Q: Which surface of the tellurite resistance protein TerB does this minibinder cover?

Target: MATGNSFDELLNTKKKKLSFFQNLIIVATADRYLDEQESDFLVTIGQQLELSEQDTSPIAENLGVLSFIIPEDGMQKTLELQTLVMMMLQDGNLADKEYNLCLEYARRVGYPKELLDDMINQLKVGQ

Starting binder: DELELAKIYLEFNKDNIKEAFEITKLFKKHKGDPEGRRRTRRRARRAIRRAEEKAKANPKLPPVIYKFLYFFLFILFAKNGDFFFLLND

Backbone model:
């Protein structure tokens, strides 16, 4: 039986949705100014998470001072790390700055470098 | 143990990730071809159903783990400026 929004089953509170959104924005904006494509991507994500402009404007307005929010749930930690890597992979590669951001997230959630490297390899092979 | 579960999640999603990339490539290829995009959405629905059945068959996996595939497809489509949804199709 198909449902309309699988995100609600993975991120089942607004707090989790906002946490996810903030962590995504930190990495998406780390090495450059948001261009129109990145902005459209983030708007699309916010809409899918059913977040209002009131919910997301403080995050977008404070990009220079945002910090990763550490999830309480291990499934969310894994989902977020995979998403960060998926966003940053370009033609099967991560640039050094992008890798270091993913590694910082992994360190903050308690995951070893080896797990991140395995995750990157799986995504490279799948591409 | 969160780390061990993360490793199990990665192994479970290995083939799902490959399929998500293939589906995304096909959807992009069929730009301007509504029938091709319709077939690609059907393939995505089948892949999600297969992932659900596989997750149900493995007692070590939380039942919701198959939703990672839906999430992967959404992220990949959004990166290409496309919107992904499976409702009523």
């Amino acid at each position: 039986m198909a449902t309309g929004n699988s995100f609600d089953e993975l991120l089942n509170t607004k707090k989790k949705k906002l946490s996810f959104f903030q962590n995504l924005i930190i990495v998406a904006t780390a090495d450059r100014y948001l261009d129109e494509q990145e902005s459209d991507f983030l708007v699309t994500i916010g809409q899918q998470l059913e977040l209002s402009e009131q919910d997301t404007s403080p995050i977008a307005e404070n990009l220079g001072v945002l910090s990763f929010i550490i999830p309480e749930d291990g499934m969310q930690k894994t989902l977020e790390l995979q998403t960060l890597v998926m966003m940053m992979l370009q033609d099967g590669n991560l640039a050094d700055k992008e890798y270091n951001l993913c590694l910082e997230y992994a360190r903050r959630v308690g995951y070893p470098k080896e797990l991140l490297d395995d995750m990157i390899n799986q995504l490279k092979v799948g591409q | 143990d969160e780390l061990e579960l993360a490793k199990i999640y990665l192994e479970f999603n290995k083939d799902n990730i490959k399929e998500a990339f293939e589906i995304t490539k096909l959807f992009k290829k069929h730009k301007g071809d509504p029938e091709g995009r319709r077939r690609t959405r059907r393939r995505a629905r089948r892949a999600i159903r297969r992932a659900e059945e596989k997750a149900k068959a493995n007692p070590k996996l939380p039942p919701v783990i198959y939703k990672f595939l839906y999430f992967f497809l959404f992220i990949l489509f959004a990166k290409n400026g496309d919107f992904f949804f499976l409702l009523n199709d």

A: It covers a largely hydrophobic, helical face. The binder's third helix lies across target Phe7, Phe41, Leu79 and Met86, while its first helix runs past target Thr78, Tyr111 and Leu115. All structures and effects on binding here are computed predictions, not measurements. Each candidate is compared with the parent, the best design so far.

Q: What does binder Phe74 to Leu do?

A: Phe74 rests against target Phe7, Thr44, Ile45 and Gln48. The mutation is predicted to be tolerated, and the parent stays. Leucine keeps all but Thr44, so the ring appears dispensable.

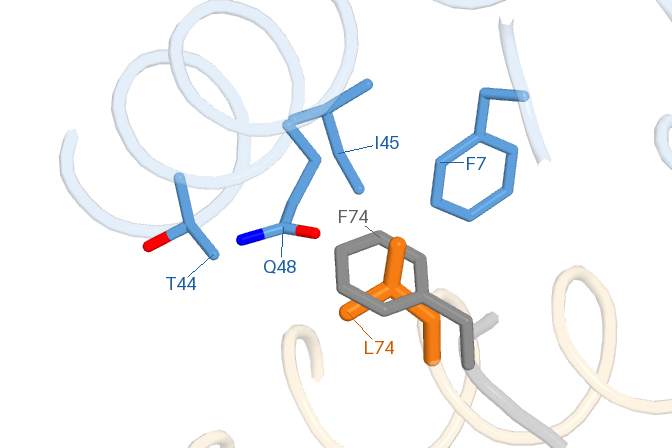
Binder Phe74 (gray) to Leu (orange), with target Phe7, Thr44, Ile45 and Gln48 in blue. The close-ups each come from a single predicted structure, whose polar contacts are dashed; the description keeps to bonds found in a majority of the models.

Q: And Leu3 to Val, in the binder's first helix?

A: Leu3 touches target Pro112 and Leu115. The modelled interface holds level. Valine trades Leu115 for target Tyr111, apparently an even exchange.

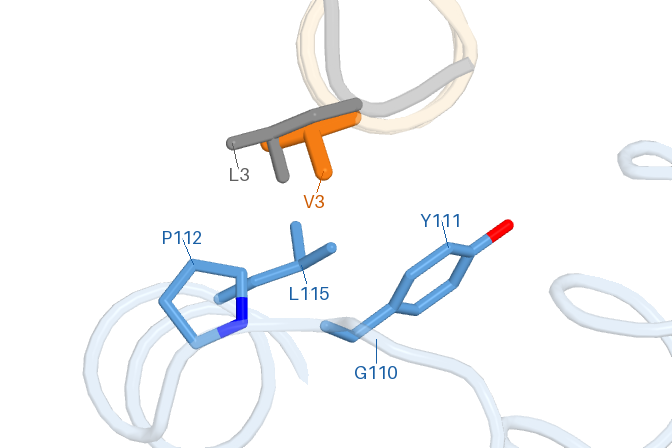
Leu3 to Val, beside target Tyr111, Pro112 and Leu115.

Q: What about binder Lys67 to Arg?

A: This third-helix lysine meets target Ser6 and Leu10 and forms a salt bridge with target Glu9. Little change in binding is expected. Arginine retains only Ser6, suggesting that the bridge contributes little.

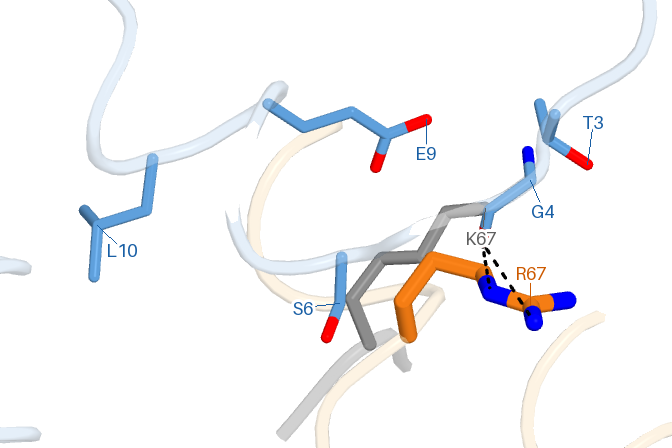
Lys67 to Arg, near target Ser6, Glu9 and Leu10.

Q: How does binder Tyr9 to Glu fare?

A: Tyr9, in the first helix, leans on target Thr78. The mutation is predicted to stabilize the complex, and this candidate becomes the parent. Glutamate hydrogen-bonds to Thr78, and binder Leu10 gains a backbone hydrogen bond to target Gln82, though some packing along the helix is lost. A carboxylate probably suits the threonine hydroxyl better than a bulky ring does.

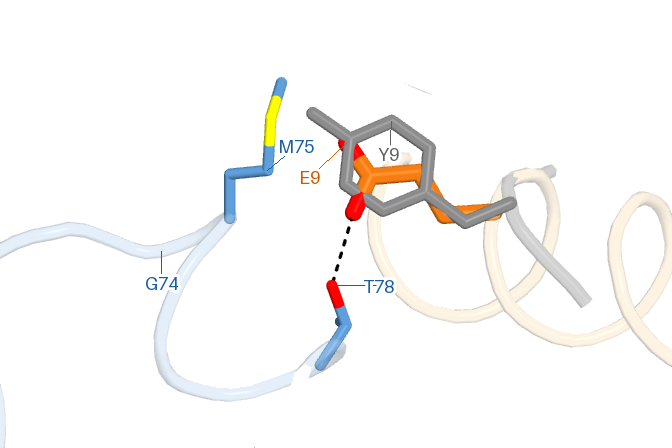
Tyr9 to Glu, with target Gly74, Met75 and Thr78.

Q: And binder Phe74 to Tyr?

A: Phe74 still meets target Phe7, Thr44, Ile45 and Gln48. The predicted effect is neutral. Tyrosine keeps those neighbors and hydrogen-bonds to Gln48, which may merely repay the cost of taking its hydroxyl out of water.

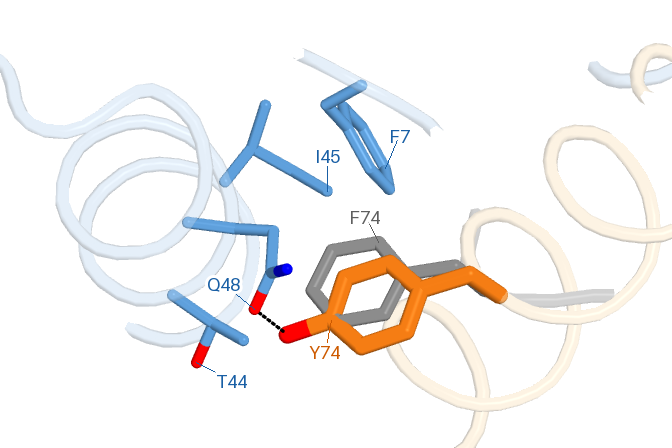
Phe74 to Tyr, among target Phe7, Thr44, Ile45 and Gln48.

Q: What happens with binder Leu76 to Thr?

A: From the third helix, Leu76 presses against target Met86 and Gln90. The modelled interface deteriorates sharply. Threonine loses Met86 and only grazes Gln90, while binder Leu10 loses its hold on target Thr78, Gln82 and Leu115. A short, polar side chain probably cannot cover the methionine as leucine does.

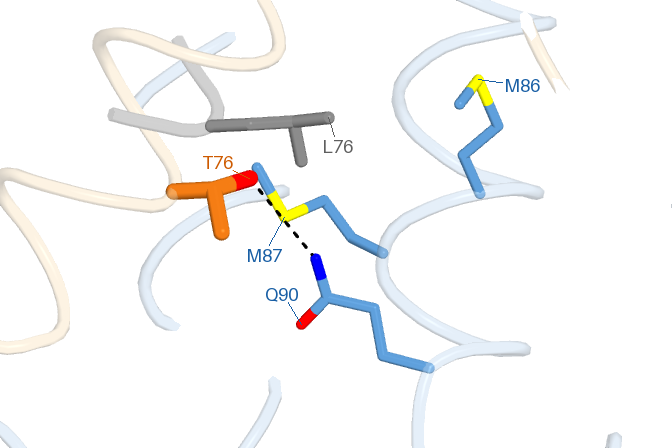
Leu76 to Thr, facing target Met86, Met87 and Gln90.

Q: What about Phe71 to His, in the same binder helix?

A: Phe71 sits among target Phe7, Leu10, Leu11, Phe20 and Leu79. Histidine is predicted to be tolerated, without gain. It gives up target Leu10 and Leu11 but hydrogen-bonds to target Thr83, which may compensate.

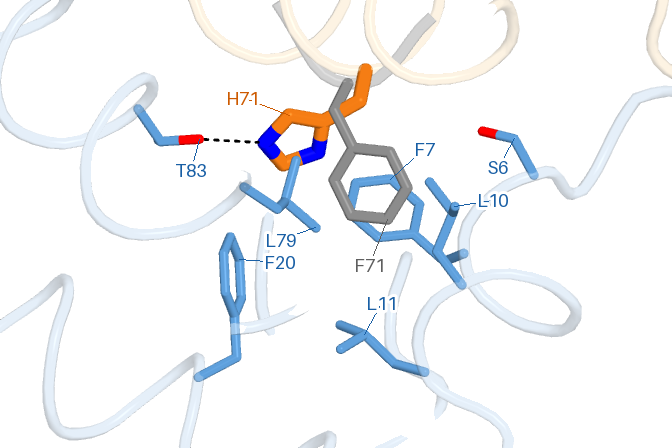
Phe71 to His, with target Phe7, Phe20, Leu79 and Thr83.

Q: And binder Leu87 to Tyr?

A: This loop residue has no lasting contact with the target. The mutation is expected neither to help nor to hurt. Tyrosine just brushes target Thr3, probably too lightly to matter.

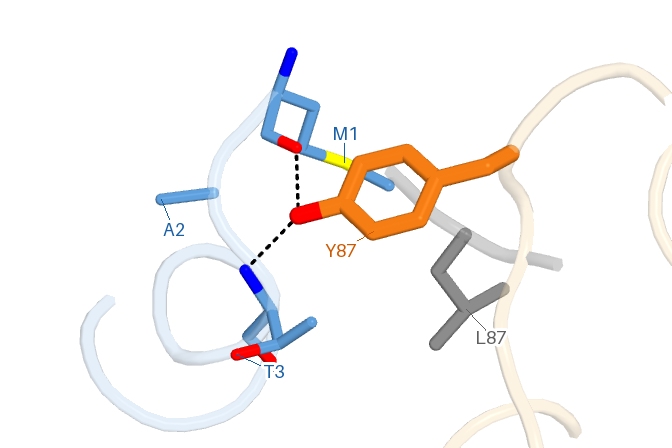
Leu87 to Tyr, with the old binder overlaid on the new pose near target Met1, Ala2 and Thr3.

Q: What does binder Val64 to Glu do?

A: Val64, in the third helix, touches target Leu10 and Met75. Predicted binding stays about the same. Glutamate reaches both, perhaps through its carbon stem while the charge stays in water.

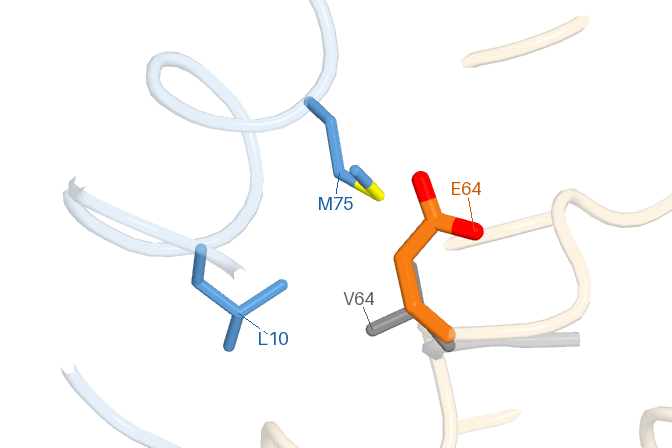
Val64 to Glu, beside target Leu10 and Met75.

Q: How does binder Phe68 to Ile fare?

A: One turn along, Phe68 spans target Leu10, Met75, Thr78 and Leu79. The mutation is expected to hurt. Isoleucine loses Thr78, and binder Val64 and Phe71 lose target Leu10 and Leu11, respectively. Its branched shape may disturb local packing, despite new hydrogen bonds elsewhere.

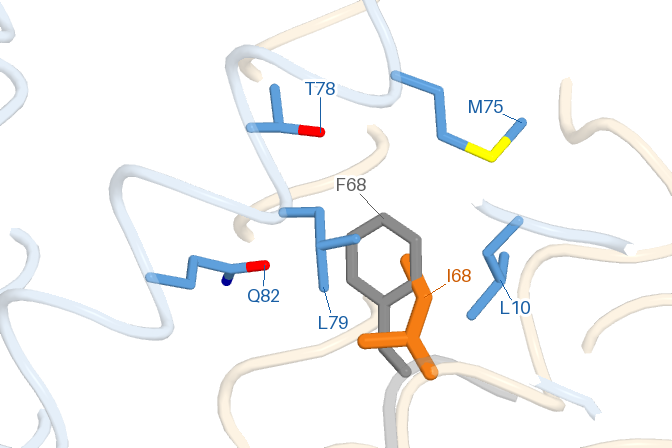
Phe68 to Ile, with target Leu10, Met75, Thr78 and Leu79.

Q: And binder Phe68 to Leu?

A: The parent's ring covers that same patch, and replacing it with leucine is predicted to destabilize the complex. Of its partners, only target Leu10 remains. Hydrophobicity alone seems insufficient here.

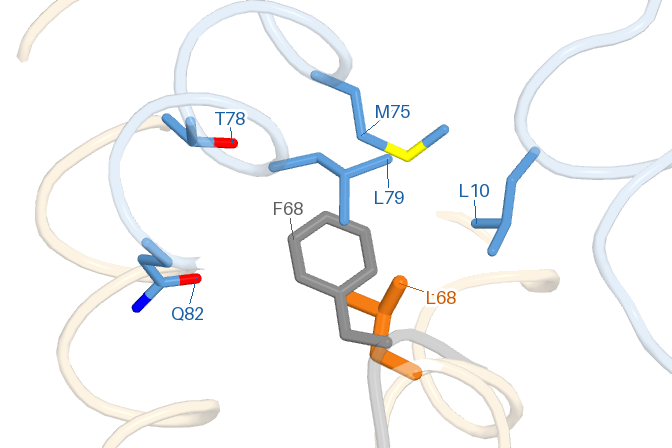
Phe68 to Leu, with target Leu10, Met75, Thr78 and Leu79.

Q: What about binder Phe71 to Arg?

A: Phe71 occupies the hydrophobic pocket around target Phe7, Phe20 and Leu79. Arginine is predicted to be severely damaging. It keeps Phe7 and Leu79 and hydrogen-bonds to the backbone of target Ser6, but loses the rest of the pocket. Placing a charge among these nonpolar residues is the likely cost.

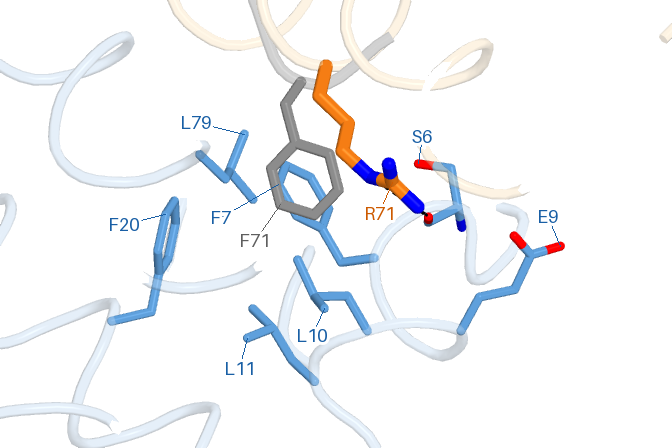
Phe71 to Arg, near target Ser6, Phe7, Phe20 and Leu79.

Q: And binder Phe71 to Val?

A: Again the ring starts among target Phe7, Leu10, Leu11, Phe20 and Leu79. The modelled interface improves, so Val71 joins binder Glu9 in the new parent. Valine touches only Phe7 and Leu79, while binder Tyr70 now reaches target Phe7 and binder Glu9 settles against target Thr78. A compact, uncharged residue may let the helix seat more comfortably, though the contacts alone do not establish why.

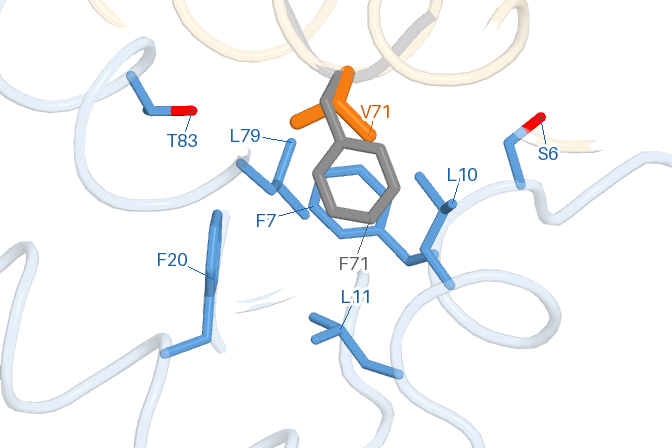
Phe71 to Val, among target Phe7, Leu10, Leu11, Phe20 and Leu79.

Q: What does binder Leu10 to Met do?

A: This leucine contacts target Thr78, Gln82 and Leu115. No real change in binding is predicted. Methionine keeps these and the backbone hydrogen bond, adding target Leu81, Tyr111 and Met119. Ordering its flexible chain may offset the wider reach.

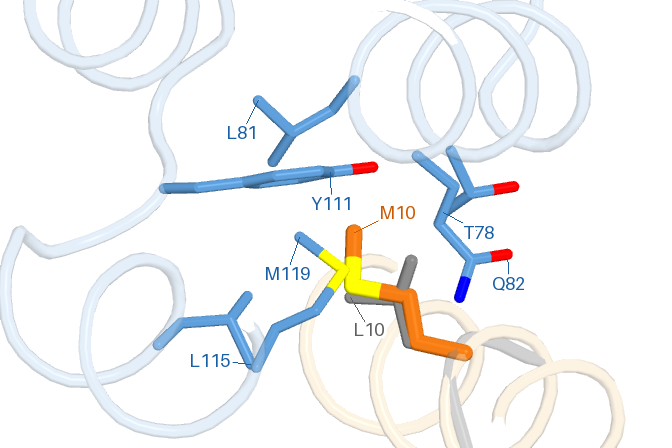
Leu10 to Met, with target Thr78, Leu81, Gln82, Tyr111, Leu115 and Met119.

Q: And binder Asn88 to Ser?

A: Asn88 lies in a loop and makes no persistent target contact. The modelled interface is no better or worse. Serine finds no partner either, which probably explains it.

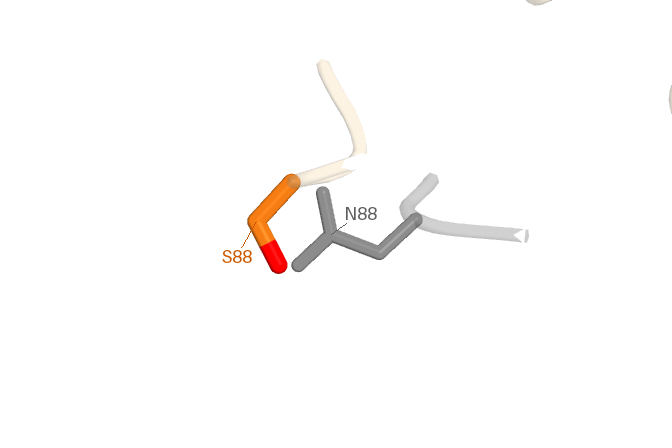
Asn88 to Ser, with no target residue close enough to show.

Q: How does binder Phe68 to Gln fare?

A: Phe68 still lies on target Leu10, Met75, Thr78 and Leu79. Glutamine is predicted to be tolerated, though the parent stays. It keeps target Leu10 and Leu79, and binder Phe72 also reaches Leu79. The contacts do not clearly explain the contrast with isoleucine and leucine, and those candidates came from a parent without Val71.

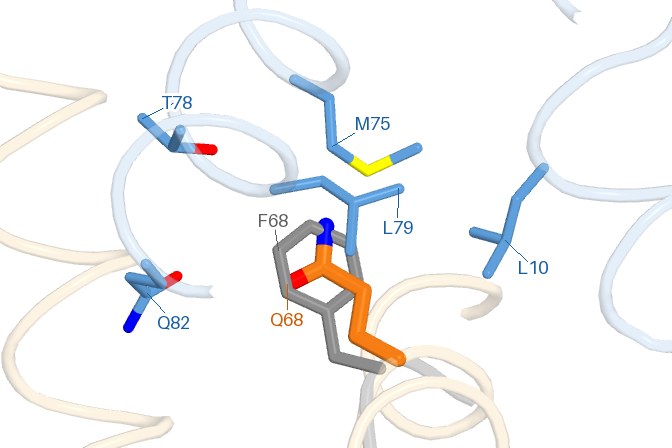
Phe68 to Gln, with target Leu10, Met75, Thr78 and Leu79.

Q: What about binder Phe83 to Glu?

A: This loop residue touches target Thr44 in the starting design but has no regular partner in the parent. The mutation is expected to make little difference. Glutamate also stays free of the target, presumably facing water.

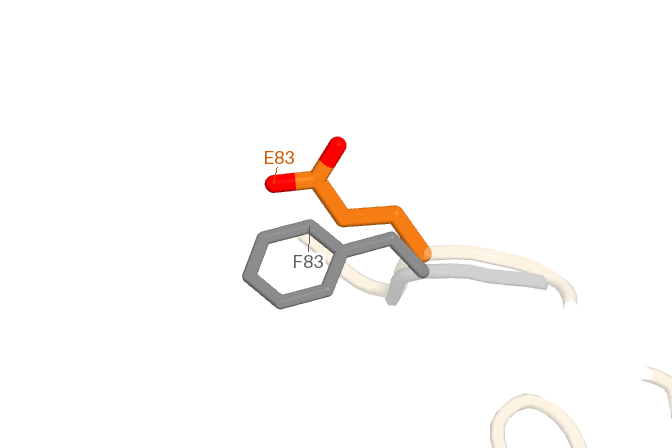
Phe83 to Glu, with no target residue close enough to show.

Q: Which design comes out best overall?

A: The candidate combining Tyr9 to Glu with Phe71 to Val does. Its interface is confidently modelled and predicted to be far better than the starting one.

Final binder: DELELAKIELEFNKDNIKEAFEITKLFKKHKGDPEGRRRTRRRARRAIRRAEEKAKANPKLPPVIYKFLYVFLFILFAKNGDFFFLLND

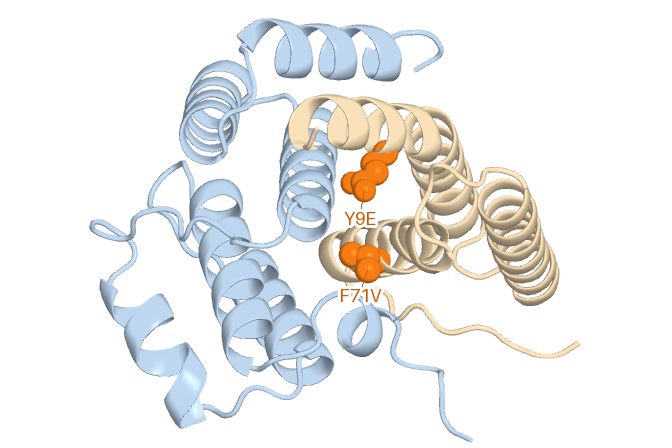
The final complex, with the target pale blue, the binder pale orange, and binder Glu9 and Val71 as orange spheres.

Q: What does this target want from a binder?

A: The predictions favor a mostly hydrophobic third helix, with binder Leu76 against target Met86 and a compact valine at 71 against target Phe7 and Leu79. On the first helix, they favor glutamate at 9, hydrogen-bonded to target Thr78. Binder Phe72 and Ile75 also cover target Met86, and binder Lys79 pairs with target Asp91, although no mutation tests these three.

Binder position 74 accepts leucine or either aromatic tried, and 68 accepts phenylalanine or, at least alongside Val71, glutamine. The substitutions at 3, 10, 64, 67 and in the terminal loop offer no predicted gain, even when they add contacts. The predictions disfavor isoleucine or leucine at 68 and, most strongly, charged arginine at 71 or short, polar threonine at 76.